Fitting a nanobody to a mixed surface on serine O-acetyltransferase

A protein surface that mixes exposed hydrocarbon with charges of both signs poses an awkward problem: a binder has to cover the greasy parts without stranding polar groups that were content in water. The site here, a stretch of loops and strands on serine O-acetyltransferase from Alteripontixanthobacter maritimus, was of that kind. All structures were modeled, and the effects on binding are estimates that have not been tested experimentally.

Target sequence: MRLRSQLKSFDRIVWNWRDAAMRPRASNILSRAKRIIARRTWRHVQSFKGVFIPLSVQIETVPVFPHGLDGIFISGDAQIGKDCVIFHQVTIGKNTLPDSPTFGSPILGDSVYIGAGAKIIGRITIGNNVRIGANAVVTIDVPDNTTVVGLNEIKPQNRARDNRFVARGEDGWYAFDSSGKTRLPEVRQEMLDQASRR

Starting nanobody: QVQLQESGGGLVQAGGSLRLSCAVSGISVITASMYWYRQAPGKQRELVAIIARDGVTIYADSAKGRFTISRDNTKNTVYLQMDNLKPEDTAVYYCNALHLRSSYWGQGTQVTVSS

This is the structural model for those sequences.
Amino acid sequence: MRLRSQLKSFDRIVWNWRDAAMRPRASNILSRAKRIIARRTWRHVQSFKGVFIPLSVQIETVPVFPHGLDGIFISGDAQIGKDCVIFHQVTIGKNTLPDSPTFGSPILGDSVYIGAGAKIIGRITIGNNVRIGANAVVTIDVPDNTTVVGLNEIKPQNRARDNRFVARGEDGWYAFDSSGKTRLPEVRQEMLDQASRR
Amino acid sequence: QVQLQESGGGLVQAGGSLRLSCAVSGISVITASMYWYRQAPGKQRELVAIIARDGVTIYADSAKGRFTISRDNTKNTVYLQMDNLKPEDTAVYYCNALHLRSSYWGQGTQVTVSS
Repeated sequence: MRLRSQLKSFDRIVWNWRDAAMRPRASNILSRAKRIIARRTWRHVQSFKGVFIPLSVQIETVPVFPHGLDGIFISGDAQIGKDCVIFHQVTIGKNTLPDSPTFGSPILGDSVYIGAGAKIIGRITIGNNVRIGANAVVTIDVPDNTTVVGLNEIKPQNRARDNRFVARGEDGWYAFDSSGKTRLPEVRQEMLDQASRR
Repeated sequence: QVQLQESGGGLVQAGGSLRLSCAVSGISVITASMYWYRQAPGKQRELVAIIARDGVTIYADSAKGRFTISRDNTKNTVYLQMDNLKPEDTAVYYCNALHLRSSYWGQGTQVTVSS
């Protein structure tokens, strides 16, 4: 499954509007008008898509969205590191109860892989190279190089892992991150071909 | 500068107990999530126990019912009480802190459980 084939044309256009909206303010009138239009468009298109990703979210590199933006909700105070993978219907949400020990929004490290429907809530820190299972509920800090499933069930990392999203291109399997795509070694090509036939 | 120093390891007979300590400087043990990991020879490092900033404790299946993580804010120290030790608990035990997306590690303390 190709990364670009999974990001629908409309979702790609929507994200380009965010990029335009985030550009630094320029002095010329045309550039400022384009920025204002982009910020309005970004806000309006999100409501039609059932998406909430405010411009205030600090995102170090654009996440890979394997199934597009549908149902993704990210608190404006959240922070997202480099090379994260975010499946559909993920919530990265603020705990808004001031007397709660986790009042505030999540801080995510680099290379976090977030399964569909996961809920990451409150002022917690998600370490680097973490995997969050589909529909997991995460309300505690998660150490580097671990997996979280179910309700705050942190599991040990049993081996080295590569959290990049992998998809088949025209001439083989590729991994995707902020630097682009990288063709996987031949040993991984054969293993992935076998796994995908199942 | 954040530093973590483990102590309390050693040789113990199966069924015995040990208490590991992790002295922390540079950050408070209540503003970070604190973790114990272990690494047996030839194996990957595995999570043993967590104490979250709010005091909630979580244990790996291999540690549940036998190990207890705790902390003392006045000494800025995290503990791992290990009871009913088994030979498979033999490993180097590491203290880890996660604070503001930064991960800090101690140098480890050896625990050896003889049968």

Numbering runs sequentially along each chain rather than by an antibody scheme. Every substitution was in the nanobody, and each trial was built on and compared with the running best.

Trial 1 made Asp54Leu and Ile58Leu in CDR2, a pair predicted to be deleterious. Asp54 had rested against the target's Pro101 and Ile58 against its Ile140. The variant had no reliable binding pose, so neither leucine could be singled out.

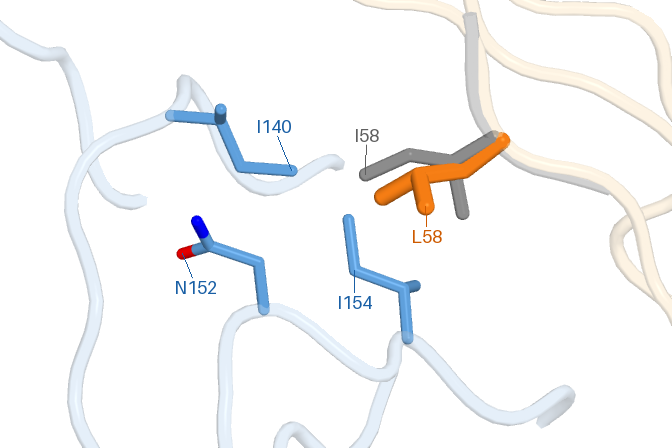
Ile58Leu overlaid on the earlier pose near target Ile140, Asn152 and Ile154, with the old side chain gray, the new one orange and target residues blue. The close-ups each come from a single predicted structure, whose polar contacts are dashed; some don't hold up in repeat predictions, and the text doesn't count them.

Trial 2 combined Val56Ile and Ile58Asn in CDR2 with Leu100Glu in CDR3, and was predicted to be strongly beneficial. Val56 had made no consistent contact, but the longer Ile56 reached target Ile140. Asn58 left that residue to lie against target Ile154 and hydrogen-bond to the backbone of Asn152 and Ile154, a job suited to an amide. Leu100 had only grazed target Thr125, whereas Glu100 formed a salt bridge with Arg123.

The pose also shifted, bringing the binder's Ala52 onto Ile140 and Leu98 onto Asp141, while its Gln44 let go of target Asn158 and Arg159. The gain could not be divided among the substitutions, and all were carried forward.

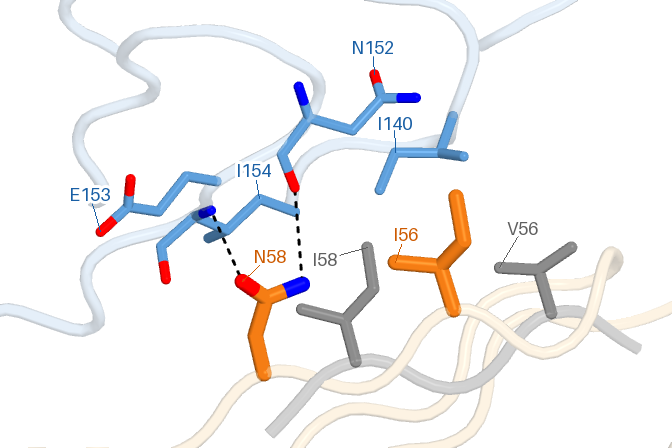
Ile58Asn and Val56Ile with target Ile140, Asn152, Glu153 and Ile154.

In trial 3, Arg53Leu in CDR2 and Arg101Asn in CDR3 were predicted to be strongly deleterious. Arg53 had paired with target Asp141 and hydrogen-bonded to the backbone of Arg123, which a leucine side chain cannot do. Arg101 had lain on target Ile107, close to the like charge of Arg123. No convincing pose emerged, plausibly because Arg53's bonds were gone.

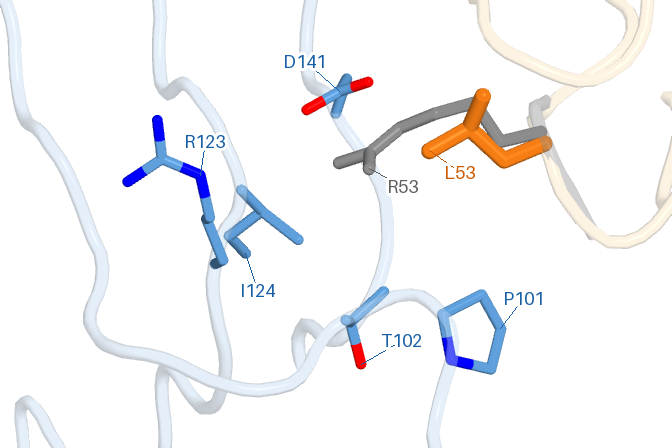
Arg53Leu overlaid on the earlier pose near target Pro101, Arg123 and Asp141.

Trial 4 tried Ser33Leu in CDR1 with Ile50Leu and Arg53Asn in CDR2. The predicted effect was severely deleterious, with no dependable pose. Ser33 had hydrogen-bonded to target Asp141, so this set removed both the hydroxyl and the positive charge serving that carboxylate. It also reshaped the binder's contact with Pro143 and Ile154 at position 50.

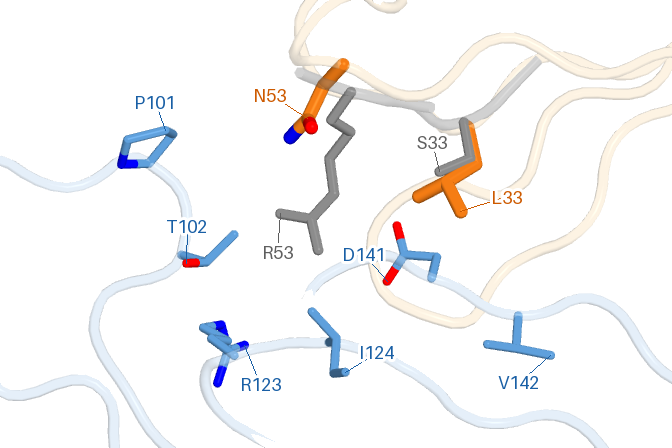
Arg53Asn and Ser33Leu overlaid on the earlier pose near target Arg123, Asp141 and Val142.

Trial 5 introduced Ser28Pro in CDR1 with His99Lys and Arg101Lys in CDR3, which together were predicted to be beneficial. Lys101 kept the contact with target Ile107, added a hydrogen bond to Gln79 and no longer showed arginine's close approach to Arg123. The backbone of the binder's Glu100 also gained a hydrogen bond to Thr125. Positions 28 and 99 had no lasting target contact before or after, so any contribution from them was unexplained. This became the running best.

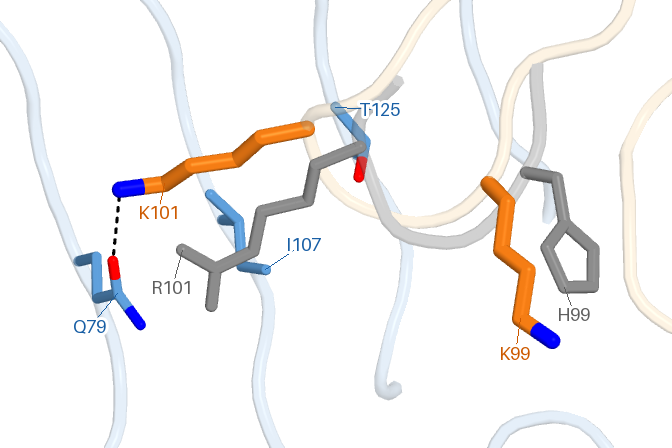
Arg101Lys and His99Lys with target Gln79, Ile107 and Thr125.

Trial 6 paired the CDR1 substitution Tyr35Val with Ser103Arg in CDR3, for a predicted beneficial effect. Ser103 had no stable partner in the running best, while the long, cationic Arg103 formed a salt bridge with target Asp144. Val35 only brushed Pro143, which the tyrosine had covered. Elsewhere in the binder, Glu100 settled onto target Ile107 and Leu98 left Thr125. The new bridge may have outweighed the lost packing, and both substitutions were kept.

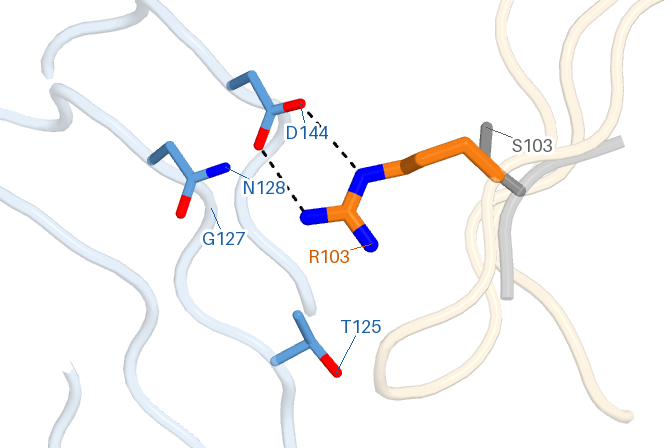
Ser103Arg with target Thr125, Gly127, Asn128 and Asp144.

Ser33Lys, Asn58Phe and Leu98Phe made up trial 7 and were predicted to be highly deleterious. Phenylalanine could not reproduce Asn58's hydrogen bonds to the target backbone. Lysine offered target Asp141 a complementary charge, but both it and Phe98 added bulk where Ser33 and Leu98 already touched that residue. Crowding was only a guess, since the model found no credible pose.

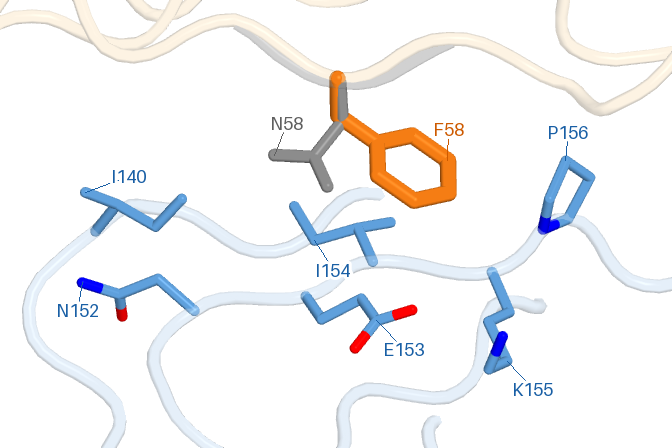
Asn58Phe overlaid on the earlier pose near target Ile140, Asn152 and Ile154.

Trial 8 changed CDR2 with Ile50Arg, Arg53Lys and Ile56Leu. This too was predicted to be strongly deleterious, and the pose was uncertain. Arginine brought charge to Ile50's nonpolar contact with target Pro143 and Ile154, and leucine altered the branching against Ile140. Lys53 stayed positive, but a single ammonium group might struggle to serve Asp141 and the backbone of target Pro101 and Arg123 as the guanidinium had.

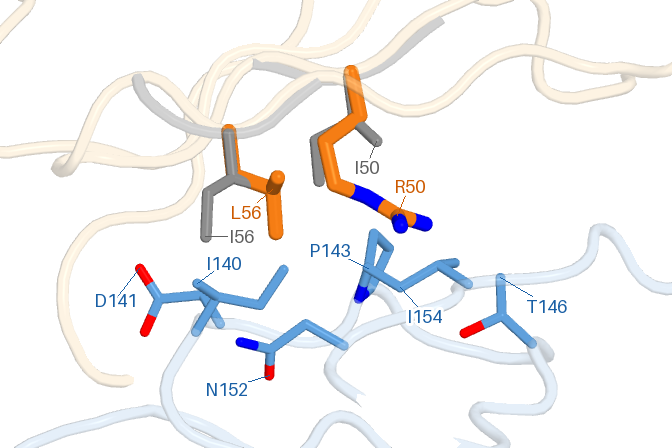
Ile50Arg and Ile56Leu overlaid on the earlier pose near target Ile140, Pro143 and Ile154.

For trial 9, the substitutions Ile50Asp, Asn58His and Arg103Tyr gave a sharply deleterious prediction. No trustworthy pose remained, and each was a suspect. Aspartate put a carboxylate where isoleucine had covered target Pro143 and Ile154, histidine changed the geometry of the backbone-binding group, and tyrosine gave up the salt bridge to Asp144.

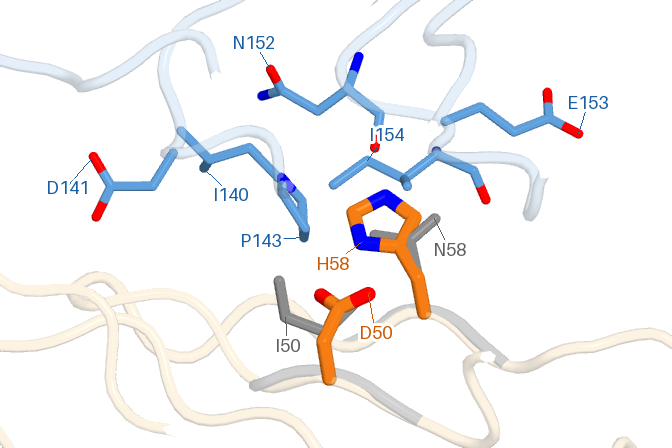
Asn58His and Ile50Asp overlaid on the earlier pose near target Pro143, Asn152 and Ile154.

Trial 10 made Ser33Asn and Asn58Gly, with a large deleterious effect predicted. Glycine left no side chain to engage target Asn152 and Ile154. Asparagine can donate a hydrogen bond, but may have fitted Asp141 less well than the compact serine. Without a settled pose, these explanations stayed tentative.

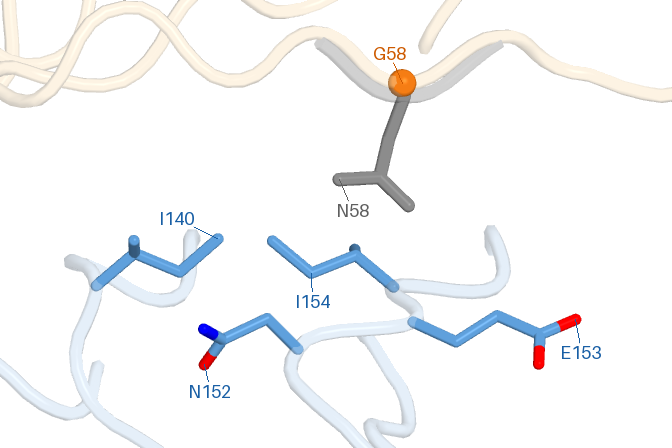
Asn58Gly overlaid on the earlier pose near target Asn152, Glu153 and Ile154.

Trial 11, comprising Ala52Leu, Leu98Gly and Glu100Lys, was predicted to be severely deleterious. Lys100 reversed the charge facing target Arg123, probably turning attraction into repulsion. Gly98 removed the side chain lying on Asp141, and Leu52 enlarged one already touching Ile140. The variant could not be placed with confidence.

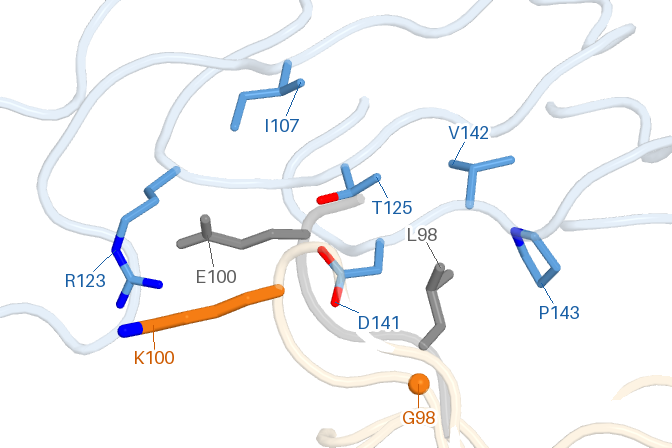
Glu100Lys and Leu98Gly with target Ile107, Arg123, Thr125 and Asp141.

Trial 12 brought Ile50Ala, Asp54Asn and Asn58Glu, and the prediction was strongly deleterious. This variant did have a pose to inspect. The short Ala50 lost target Ile154 and scarcely reached Pro143. Glu58 still lay on Ile154 but lost the backbone hydrogen bonds, consistent with a carboxylate being unable to donate them. Position 54 skimmed Ile140 either way.

Elsewhere the binder lost Ser33's hydrogen bond to Asp141, Ala52's contact with Ile140 and Arg53's bond to Pro101. New contacts from its Val35, Tyr37 and Gln44 evidently did not compensate.

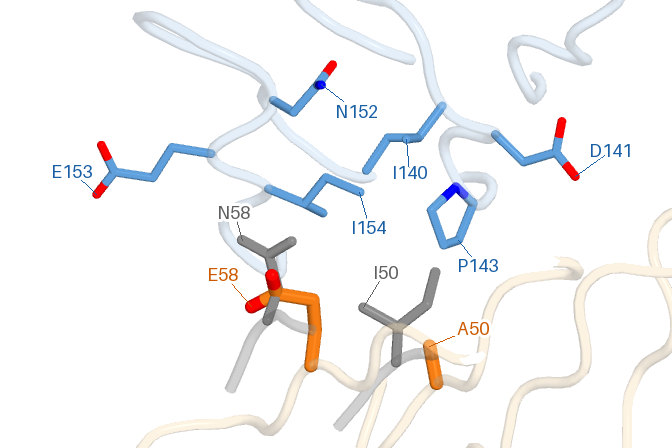
Asn58Glu and Ile50Ala with target Pro143, Asn152 and Ile154.

In trial 13, Ser33Arg, Ala52Leu and Leu98Tyr were predicted to be highly deleterious and yielded no clear pose. All enlarged side chains already in contact with target Ile140 or Asp141. As in trial 7, a positive charge at position 33 did not save the set, suggesting that space there was tight.

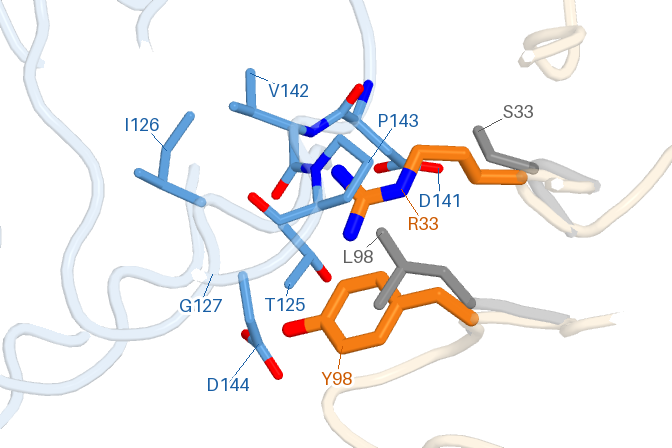
Ser33Arg and Leu98Tyr overlaid on the earlier pose near target Thr125, Asp141 and Pro143.

Trial 14 tested Ile56Met, Leu98Glu and Lys101Arg, a combination predicted to be strongly deleterious. Met56 still covered target Ile140, but the pose moved. Glu98 left Asp141 for Pro143 and Asp144, bonding to the latter's backbone while sitting near its negative charge. Arg101 traded the Gln79 hydrogen bond for salt bridges to target Glu60 and Asp110. Meanwhile the binder lost packing from Ser33 on Asp141, Leu47 on Pro143 and Ile50 on Ile154. The extra bridges apparently could not offset repulsion and a loosened center.

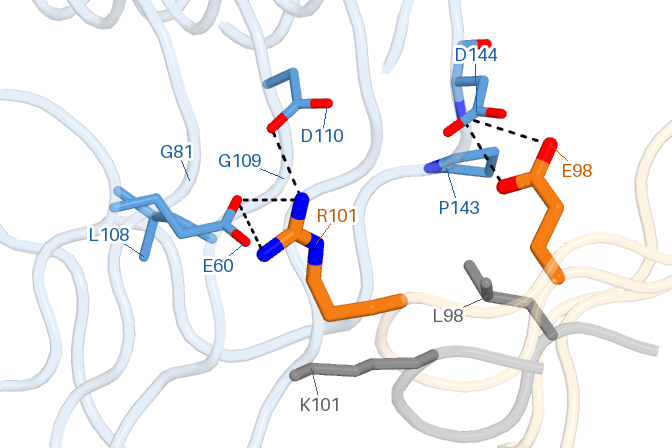
Lys101Arg and Leu98Glu with target Glu60, Asp110, Pro143 and Asp144.

Trial 15 made Ser33Thr and Glu100Gln, which were predicted to be about neutral, so the running best stood. Threonine preserved serine's hydrogen bond and packing with target Asp141. Gln100 kept the Ile107 contact and the backbone bond to Thr125 but lost the Arg123 salt bridge, and the binder's Leu98 slipped off Asp141. The bridge therefore seemed dispensable, unless threonine masked its loss.

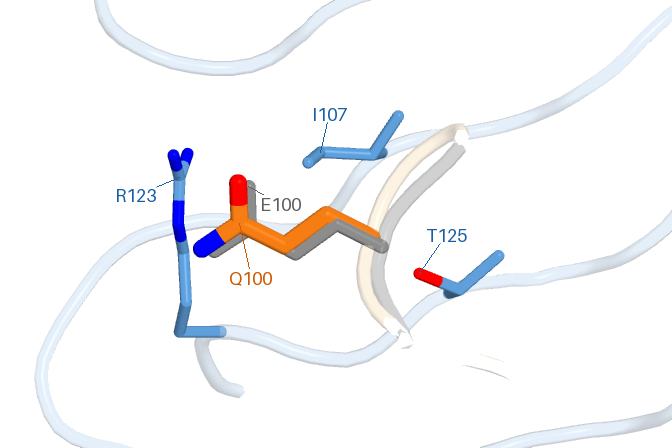
Glu100Gln with target Ile107, Arg123 and Thr125.

The best design overall came from trial 6 and carried Ser28Pro, Tyr35Val, Val56Ile, Ile58Asn, His99Lys, Leu100Glu, Arg101Lys and Ser103Arg. It was predicted to be far better than the start, although its modeled interface was only moderately confident.

Final nanobody: QVQLQESGGGLVQAGGSLRLSCAVSGIPVITASMVWYRQAPGKQRELVAIIARDGITNYADSAKGRFTISRDNTKNTVYLQMDNLKPEDTAVYYCNALKEKSRYWGQGTQVTVSS

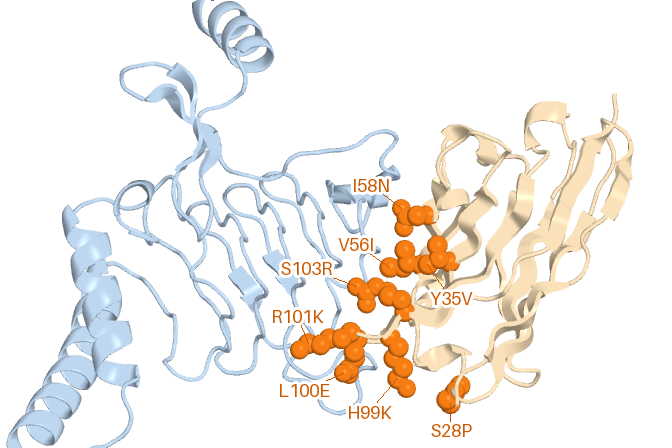
The whole final complex, with the target pale blue, the binder pale orange and side chains that differ from the start as orange spheres.

Since substitutions always came in groups, the lessons for single positions were inferences. The predictions favored meeting target Asp141 with a small hydroxyl side chain at binder position 33, arginine at 53 and leucine at 98. They favored aliphatic cover for Ile140, Pro143 and Ile154 from the binder's Leu47, Ile50, Ala52 and Ile56, with Asn58 alongside to bond to the target backbone. In CDR3 they favored glutamate or glutamine at 100 near Arg123, lysine at 101 against Gln79 and Ile107, and arginine at 103 for Asp144.

The changes to avoid, by the same predictions, were bulk at 33 and 52, charge or truncation at 50, and replacement of Arg53 or Asn58. Aromatics, glycine or an acid at 98, and a positive charge at 100, likewise appeared only in designs predicted to bind much less well.